This note follows a nanobody (VHH) through successive mutants designed against a DUF7674 family protein from *Chitinophaga*. All structures and outcomes described here were computed; no binding has been measured for any of these proteins.

Target sequence: MIPDERIPELIRQQLPAFTAACGHSVSKVIHAFMEYTSALVKKGQLQEAGRCFRVAGVLYRNGSGLLKNAIENVYIYGISPLVDTHKQSLQGLLPLPLQQVRIQYHQI

Starting nanobody: QVQLQESGGGLVQAGGSLRLSCAASGGTEFIEYMGWFRQAPGKEREFVAASRKSSGSTYYADSVRGRFTISRDNAKNTVYLEMNSLKPEDTAVYYCAASIGLGEESVYNQEDYFWGQGTQVTVSS

A model of the two together, with the target as the first chain:
């Protein structure tokens, strides 16, 4: 299980341009990560956005309950409008567990 | 960003041996699993072998167990795959793979891995 306090460092090691400040809550760090990912999509940097989705999937599968909730309710919630708008380029980049989270949002 | 550099692929006759190497650099602190997947033409990428950093545990696909040996040098962030008794069915592009996943289910999950560029292994009959 990934320690919550190391999440910003883990993300930055795989995504060096990510600059969330230390000391923020898990929810705030994940919100910043969602905004970072969204900016990459809007700039057309889809290879790097795909790397973001892969990191999010690892956090979701290996994180605390708090982190899993943040990935579901902040990250996936926030990026879903962009994924819906850009389905052909983005749908295949989402790890399956995260695709399933999106489906569950629409069923509720 | 983790970068993976493979070497050691090539052409070999059936029954022969090859040794693949993969060095990881950049962003390696959180890497737990390193290993190999392969993809034959027209087939999906499949797990071959992996080594776990924290325990030294090794994992093999049934199709290669007893013929392939994975080893890891944590000081060099390098994993090796010694492939013996090679068969034409082993012909594929072999991808080095690294994962920051911590559970054993992450070993087999392609979506938890970052990938190298791949190295071709061709086994002639």
């Amino acid at each position: 299980m990934i320690p919550d306090e190391r999440i910003p460092e883990l993300i930055r090691q795989q995504l060096p341009a990510f600059t969330a400040a230390c000391g923020h809550s898990v929810s705030k760090v994940i919100h910043a990560f969602m905004e970072y990912t969204s900016a990459l999509v809007k700039k057309g940097q889809l290879q790097e956005a795909g790397r973001c989705f892969r990191v999010a999937g690892v956090l979701y599968r290996n994180g605390s309950g708090l982190l899993k909730n943040a990935i579901e309710n902040v990250y996936i919630y926030g990026i879903s409008p962009l994924v819906d708008t850009h389905k052909q380029s983005l749908q295949g980049l989402l790890p399956l567990p995260l695709q399933q989270v999106r489906i569950q949002y629409h069923q509720i | 960003q983790v970068q993976l550099q493979e070497s050691g692929g090539g052409l070999v006759q059936a029954g022969g041996s090859l040794r693949l190497s993969c060095a990881a650099s950049g962003g390696t602190e959180f890497i737990e699993y390193m290993g190999w997947f392969r993809q034959a033409p027209g087939k999906e990428r499949e797990f071959v072998a992996a080594s776990r950093k924290s325990s030294g545990s090794t994992y093999y696909a049934d199709s290669v167990r007893g013929r392939f040996t994975i080893s890891r040098d944590n000081a060099k962030n390098t994993v090796y795959l010694e492939m013996n008794s090679l068969k034409p069915e082993d012909t594929a592009v072999y991808y080095c793979a690294a994962s920051i996943g911590l559970g054993e289910e992450s070993v087999y999950n392609q979506e938890d891995y970052f990938w190298g560029q791949g190295t071709q292994v061709t086994v002639s009959s």

The starting design was the first template. The model gave it no dependable pose on the target, so its contacts could not be read. Mutations fell in two of its binding loops, CDR1 (the stretch around residues 27–33) and CDR3 (around residues 100–114). Residues are numbered sequentially along each chain, not by an antibody scheme. Each mutant was compared with the template of the moment, and replaced it only if predicted to bind better.

**Mutant 1: S106K + Q110R + D112V**

All three mutations lay in CDR3 of the binder. S106 is small and polar, Q110 is polar and uncharged, and D112 is acidic. Together the mutations added two positive charges and removed a negative one. What the old residues touched was unknown, since the template had no reliable pose.

The mutant came out behind in the prediction, and the starting design remained the template. The new side chains could not be assigned contacts either. The shift toward positive charge may have suited the target poorly, but the three mutations were not separated.

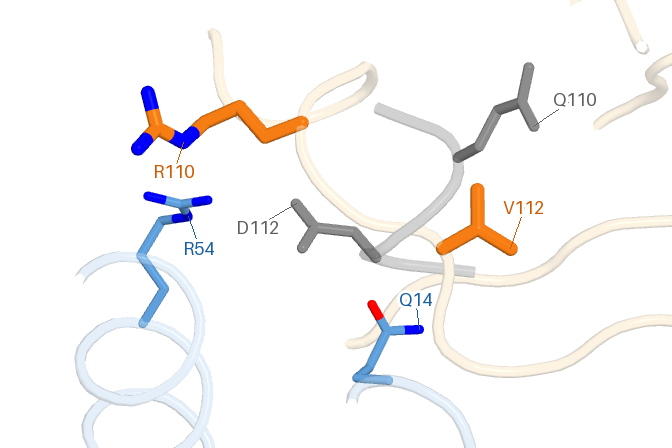
The D112V and Q110R mutations, with the old binder laid onto the new pose: old side chains in gray, new ones in orange, and target residues Q14 and R54 in blue. Throughout, dashed lines are the polar contacts of just the one model drawn; a bond that most other predictions lack is treated as absent in the text.

**Mutant 2: F114H**

F114 sits near the end of CDR3. The mutation exchanged a greasy aromatic ring for a smaller, more polar one. The contacts of F114 in the template were still undefined.

H114 made a poorer predicted binder, so the template stayed as it was. No trustworthy contacts emerged for the histidine. Lost hydrophobic surface is a plausible reason, though no contact was available to confirm it.

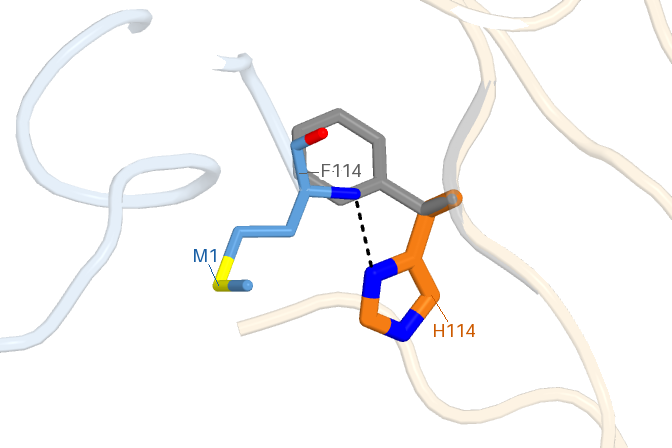
The F114H mutation, with the old binder laid onto the new pose and target residue M1 drawn.

**Mutant 3: D112N**

This mutation returned to D112 in CDR3, this time alone. Asparagine is nearly the same size as aspartate and stays polar, but carries no charge. The partners of D112 were not yet known.

The prediction showed a loss, and the template was kept. With N112 the pose was again too uncertain to interpret. Because size barely changed, the missing negative charge is the likeliest cause.

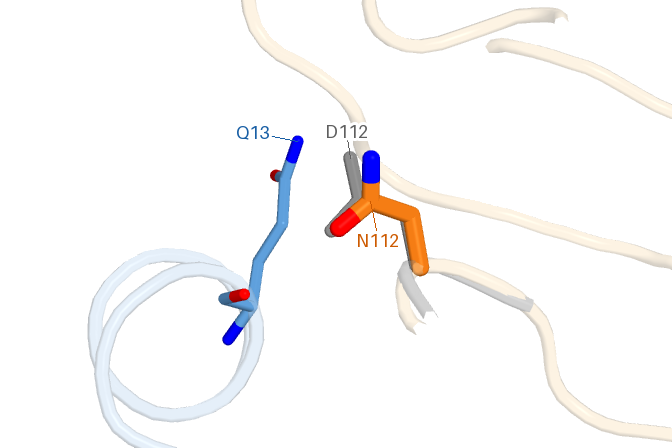
The D112N mutation, with the old binder laid onto the new pose and target residue Q13 drawn.

**Mutant 4: T28S**

T28 belongs to CDR1. Serine keeps the hydroxyl group of threonine but drops a methyl group, making this a very conservative mutation. No contact could be assigned to T28 beforehand.

Even so, T28S was predicted to weaken binding, and the starting design continued as the template. S28 could not be given a partner on the target, and nothing in the model explains the result.

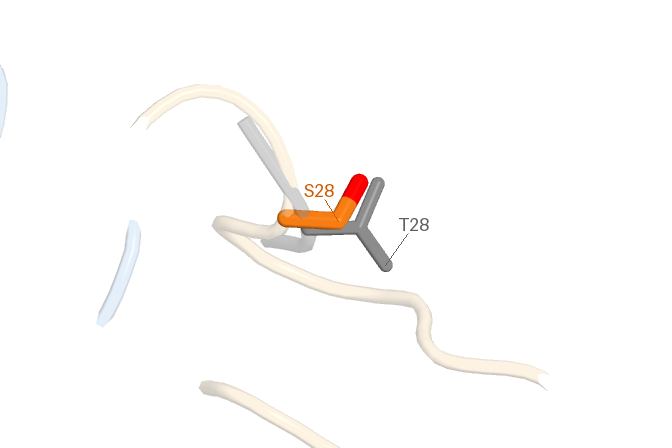
The T28S mutation, with no target residue close enough to be drawn.

**Mutant 5: L102T**

L102 lies in the first half of CDR3. Threonine is smaller than leucine and brings a hydroxyl group in place of a purely greasy side chain. The leucine had no readable contacts in the template.

This mutant came out ahead in the prediction and became the new template. It also had a pose that could be read. The T102 side chain hydrogen-bonded to the backbone of the target's M1 and lay against that residue, while the T102 backbone hydrogen-bonded to the target's N62. A small side chain able to hydrogen-bond probably suits this spot, where polar groups of the target are within reach.

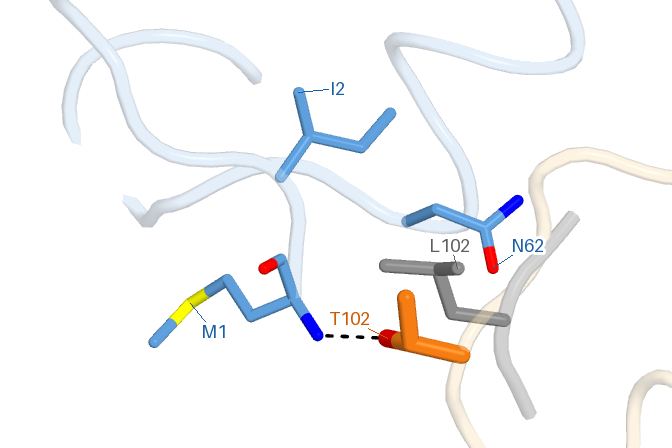
The L102T mutation, with target residues M1, I2 and N62 drawn.

**Mutant 6: F30Y + G103N**

One mutation fell in each loop. In CDR1, F30 rested against the target's helix residues R6, E9, L10 and Q13; tyrosine adds a hydroxyl to the same ring. In CDR3, G103 had no lasting contact with the target, and asparagine gave it a polar side chain.

The pair was predicted to strengthen binding, and both mutations were carried forward. Y30 kept the same four neighbors. N103 gained side-chain hydrogen bonds to the backbones of the target's M1 and R61, a backbone hydrogen bond to N62, and contact with N62 itself. Elsewhere, T102 added a bond to the backbone of the target's I2, whereas the binder's E29 lost its salt bridge with the target's R6. The new contacts point to N103 as a likely contributor, but the two mutations were never tried apart.

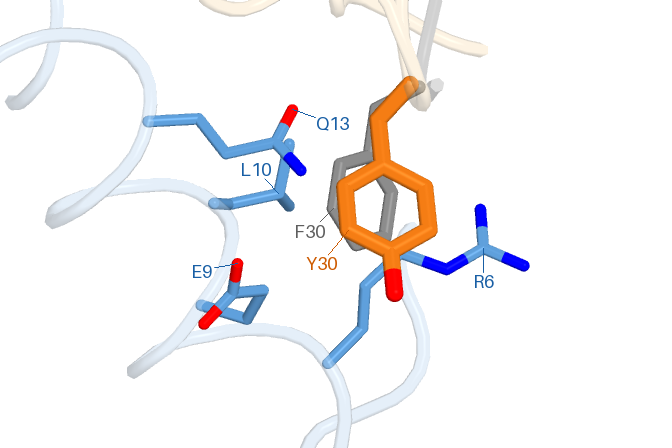
The F30Y mutation, with target residues R6, E9, L10 and Q13 drawn.

**Mutant 7: G27I + Y30F**

Both mutations were in CDR1. G27 made a backbone hydrogen bond to the target's Q14, and Y30 lay over R6, E9, L10 and Q13. Isoleucine put a bulky, branched side chain where there had been none, and phenylalanine removed the hydroxyl at position 30.

A large predicted loss followed, and the template did not change. Neither new residue had a dependable placement. Bulk at position 27 may have disturbed the loop, although the share of each mutation is unknown.

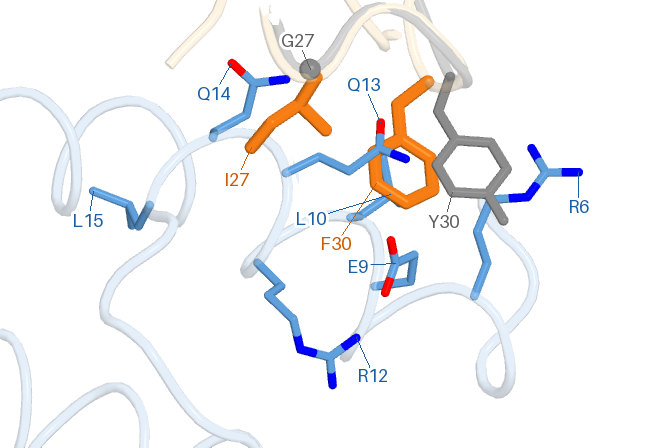
The Y30F and G27I mutations, with the mutant laid onto the earlier design's pose and target residues R6, E9, L10, R12, Q13, Q14 and L15 drawn.

**Mutant 8: Y30F + I100V + N103D**

Y30F appeared again, now with two CDR3 mutations. I100 nestled against the target's L10 and V58, and valine would shorten it slightly. N103 held the hydrogen bonds to M1, R61 and N62 described above, and aspartate would replace its amide with a negative charge.

The triple mutant fell far behind in the prediction, leaving the template in place. The altered residues could no longer be located with confidence. Losing the amide of N103 could have cost hydrogen bonds, but the result belongs to all three mutations together.

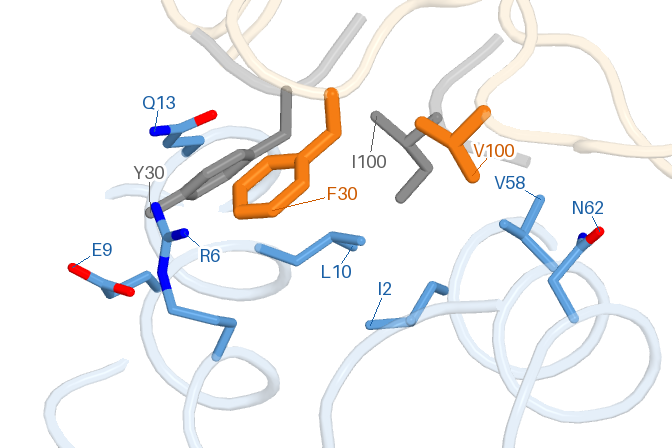
The Y30F and I100V mutations, with target residues I2, R6, E9, L10, Q13, V58 and N62 drawn.

**Mutant 9: N109E**

N109, in CDR3, lay against the target's R61. Glutamate is one carbon longer than asparagine and carries a negative charge.

N109E was a better predicted binder and became the template. E109 kept the contact with R61 and added a salt bridge to it. Opposite charges offer a simple explanation for the gain.

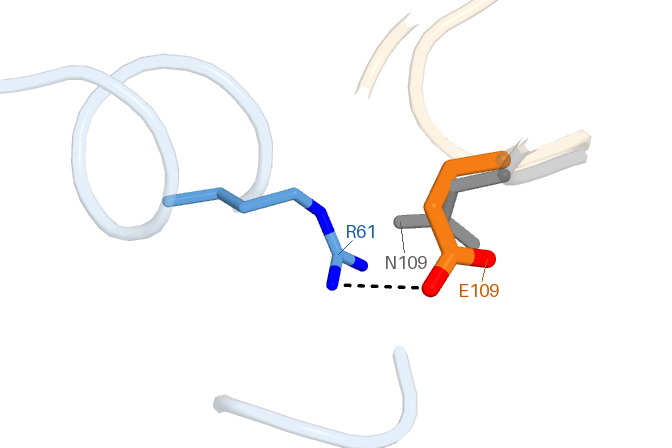
The N109E mutation, with target residue R61 drawn.

**Mutant 10: T102L**

This mutation restored leucine at position 102. In the template, the T102 side chain hydrogen-bonded to the backbones of the target's M1 and I2 and touched M1, and its backbone bonded to N62.

Binding was predicted to weaken sharply, so T102 stayed. The model no longer offered a pose from which contacts of L102 could be taken. Leucine is larger than threonine and cannot make the side-chain hydrogen bonds, which fits the loss.

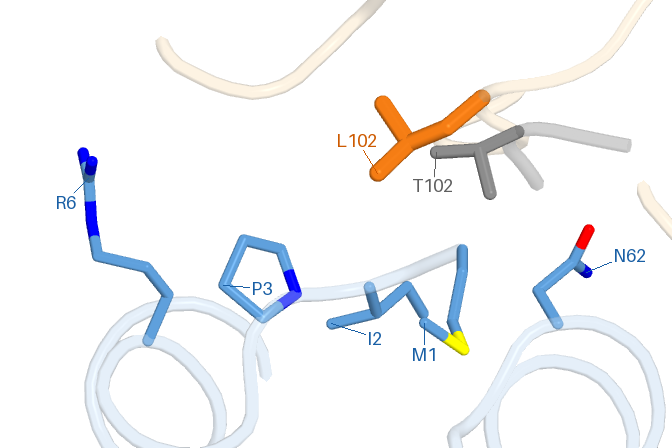
The T102L mutation, with target residues M1, I2, P3, R6 and N62 drawn.

**Mutant 11: E111Y**

E111 in CDR3 formed a salt bridge with the target's R61, lay against P95 and hydrogen-bonded to the backbone of L96. Tyrosine exchanged the acid for a large aromatic ring with a hydroxyl.

Here the predicted loss was large, and the template was retained. The contacts of Y111 could not be defined. Removing the negative charge ruled out the salt bridge, a probable part of the cost.

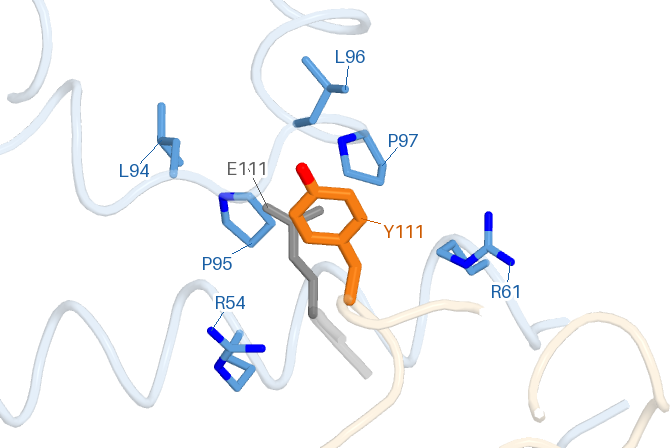
The E111Y mutation, with target residues R54, R61, L94, P95, L96 and P97 drawn.

**Mutant 12: D112L**

By now D112 had clear partners: it touched the target's V58 and R61, formed a salt bridge with R61 and hydrogen-bonded to N62. Leucine is greasy and uncharged.

L112 made a much poorer predicted binder, and D112 was kept. No reliable position was found for the leucine. It could not replace the charged and polar contacts, whatever it might have offered V58.

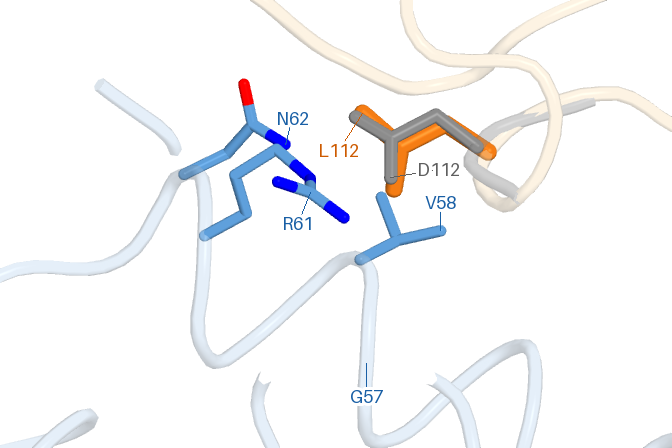
The D112L mutation, with the mutant laid onto the earlier design's pose and target residues G57, V58, R61 and N62 drawn.

**Mutant 13: I100S + D112E**

I100 supplied greasy contact to the target's L10 and V58; serine is smaller and polar. D112 held the contacts with V58, R61 and N62, and glutamate would keep its charge on a longer side chain.

The prediction put this mutant far behind, with no change of template. Neither S100 nor E112 had contacts that could be trusted. Lost hydrophobic surface at position 100 and extra length at position 112 are both plausible causes, and the pair does not tell them apart.

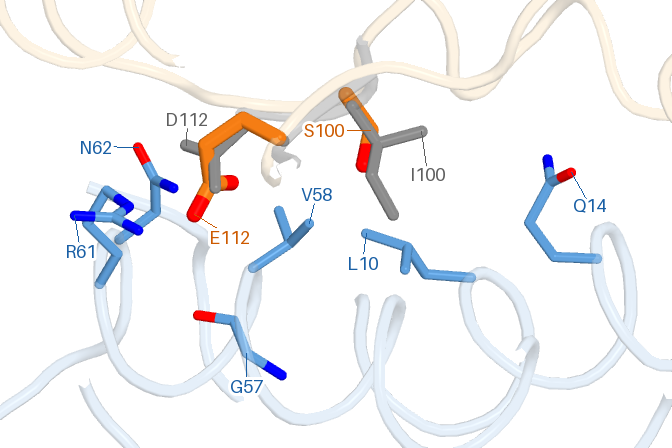
The D112E and I100S mutations, with the mutant laid onto the earlier design's pose and target residues L10, Q14, G57, V58, R61 and N62 drawn.

**Mutant 14: T102Q**

T102 still bonded to the backbones of the target's M1 and I2 and, through its own backbone, to N62. Glutamine is also able to hydrogen-bond, but is longer.

It was predicted to weaken binding by a wide margin, and the template stood. The modelled placement of Q102 was too doubtful to yield contacts. Since glutamine is polar, its greater size is the likelier problem.

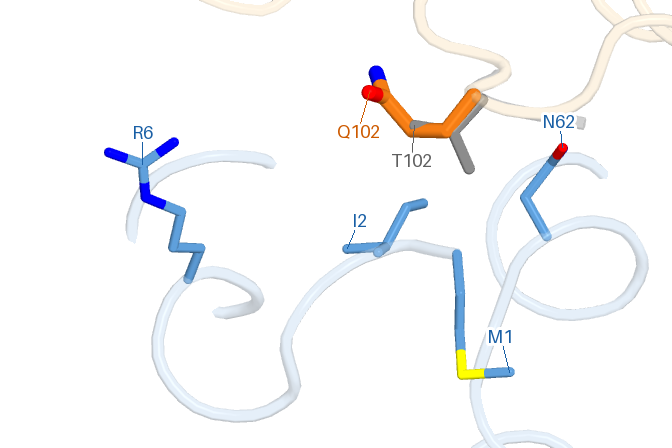
The T102Q mutation, with target residues M1, I2, R6 and N62 drawn.

**Mutant 15: G101N + E111L + F114K**

Three CDR3 positions changed together. G101 came only marginally near the target's V58 and N62. E111 had its salt bridge with R61 and its contacts with P95 and L96. F114 lay against Q14, R51, R54 and V55.

A severe predicted loss resulted, and none of the mutations was adopted. The new side chains had no interpretable contacts. F114K placed a positive charge where the target has two arginines, and E111L removed a negative one; either could have hurt, but their effects were not isolated.

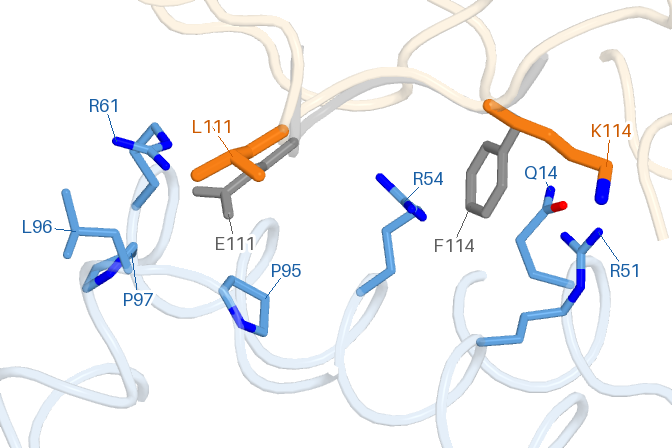
The E111L and F114K mutations, with the mutant laid onto the earlier design's pose and target residues Q14, R51, R54, R61, P95, L96 and P97 drawn.

**Mutant 16: G27S**

G27 offered the target's Q14 a backbone hydrogen bond. Serine is among the smallest possible replacements, adding only a short polar side chain.

The mutant nevertheless came out far behind in the prediction, and G27 was preserved. S27 could not be placed securely. Glycine is unusually flexible, and this part of CDR1 may depend on that.

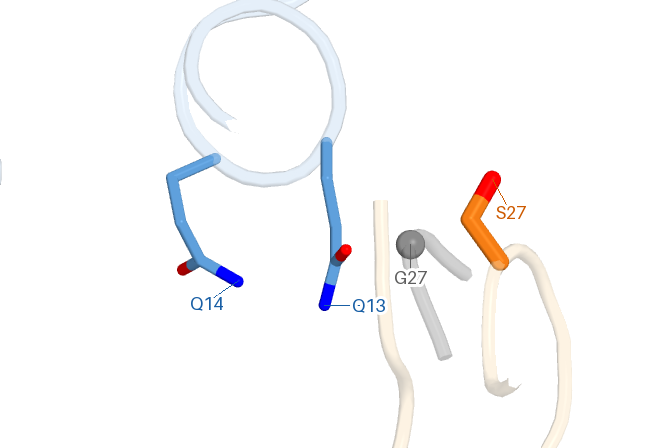
The G27S mutation, with target residues Q13 and Q14 drawn.

**Mutant 17: T102Y**

The same threonine, with its bonds to the target's M1, I2 and N62, was replaced by tyrosine. That kept a hydroxyl but added a large aromatic ring.

Again there was a large predicted loss, and the template was unchanged. Y102 had no well-supported contacts. The hydroxyl alone was evidently not enough in the model, and the bulk of the ring is the probable obstacle.

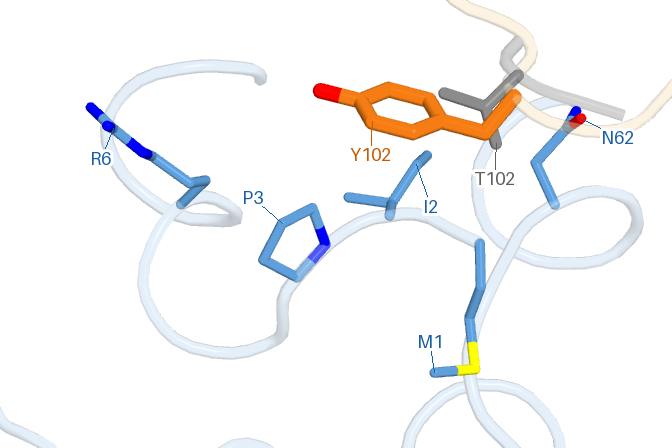
The T102Y mutation, with target residues M1, I2, P3, R6 and N62 drawn.

**Mutant 18: N103K + F114L**

N103 bonded to the backbones of the target's M1 and R61 and, through its own backbone, to N62. F114 covered parts of Q14, R51, R54 and V55. Lysine brought length and positive charge to position 103, while leucine stayed greasy at position 114 but lost the aromatic ring.

The double mutant was a far poorer predicted binder, and the template was kept. Contacts for K103 and L114 remained unresolved. Lysine so near the target's R61 may have been repelled, though the loss of the ring could also have contributed.

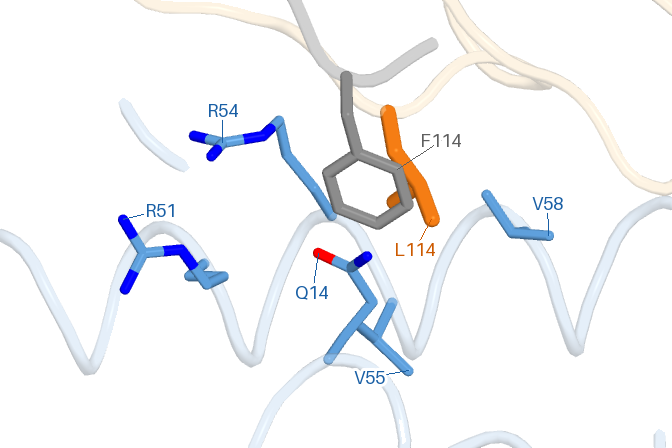
The F114L mutation, with target residues Q14, R51, R54, V55 and V58 drawn.

**Mutant 19: Y33F + Q110E + E111D**

Y33 in CDR1 had no lasting contact with the target, and phenylalanine removed its hydroxyl. In CDR3, Q110 only grazed R54, and glutamate gave it a negative charge. E111 had its salt bridge with R61 and its contacts with P95 and L96; aspartate kept the charge on a shorter side chain.

This combination was predicted to strengthen binding, and all three mutations were carried forward. E110 and D111 each made a backbone hydrogen bond to the target's R54. D111 kept its contact with P95 and its side-chain bond to the backbone of L96, but not the salt bridge with R61. D112 lost its hydrogen bond to N62, and F33 still touched nothing on the target. More negative charge near R54 may have helped, but the gain cannot be assigned to any one mutation.

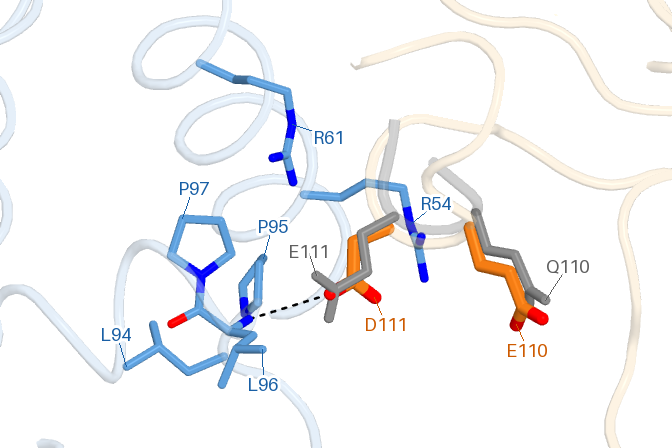
The E111D and Q110E mutations, with target residues R54, R61, L94, P95, L96 and P97 drawn.

**The final design and what the target favors**

Mutant 19 was the best design overall. It was predicted to bind far better than the starting nanobody, with moderate confidence in the modelled interface.

Final nanobody: QVQLQESGGGLVQAGGSLRLSCAASGGTEYIEFMGWFRQAPGKEREFVAASRKSSGSTYYADSVRGRFTISRDNAKNTVYLEMNSLKPEDTAVYYCAASIGTNEESVYEEDDYFWGQGTQVTVSS

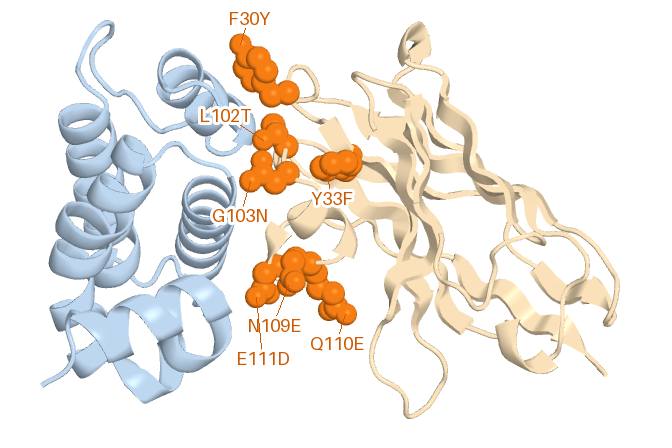
The whole final complex, with the target in pale blue, the binder in pale orange, and the side chains that differ from the start as orange spheres.

The predictions favor a binder that reaches the target's helices and the loop residues M1 and P95 mainly through CDR3, with support from CDR1. Position 102 carries the clearest lesson: small, polar threonine was preferred, while leucine, glutamine and tyrosine were all much worse. Asparagine at 103 suits the nearby backbone groups, although it was only tested alongside other mutations.

The target's R61 favors acids. E109 gained a salt bridge on its own, and D112 should probably stay aspartate: valine, asparagine, leucine and glutamate all fell behind, though valine and glutamate came with other mutations. At 111, tyrosine alone failed and leucine failed in company, whereas aspartate was accepted as part of a winning set.

Greasy contact matters too. I100 meets L10 and V58, and F114 meets V55 beside Q14 and R54. No replacement at either position succeeded, but only F114H was tested alone. In CDR1, G27 is best left as glycine, and an aromatic residue at 30 covers R6, E9, L10 and Q13; whether tyrosine truly beats phenylalanine there was never isolated.

The predictions advise against bulk at 102, any side chain at 27, and the loss of acids facing R61. Added positive charge near the target's arginines also looks unwise, though it was tried only in combinations. One weakness remains in the final model: the binder's E29 sits close to the target's E9, a pairing of like charges that further design could address.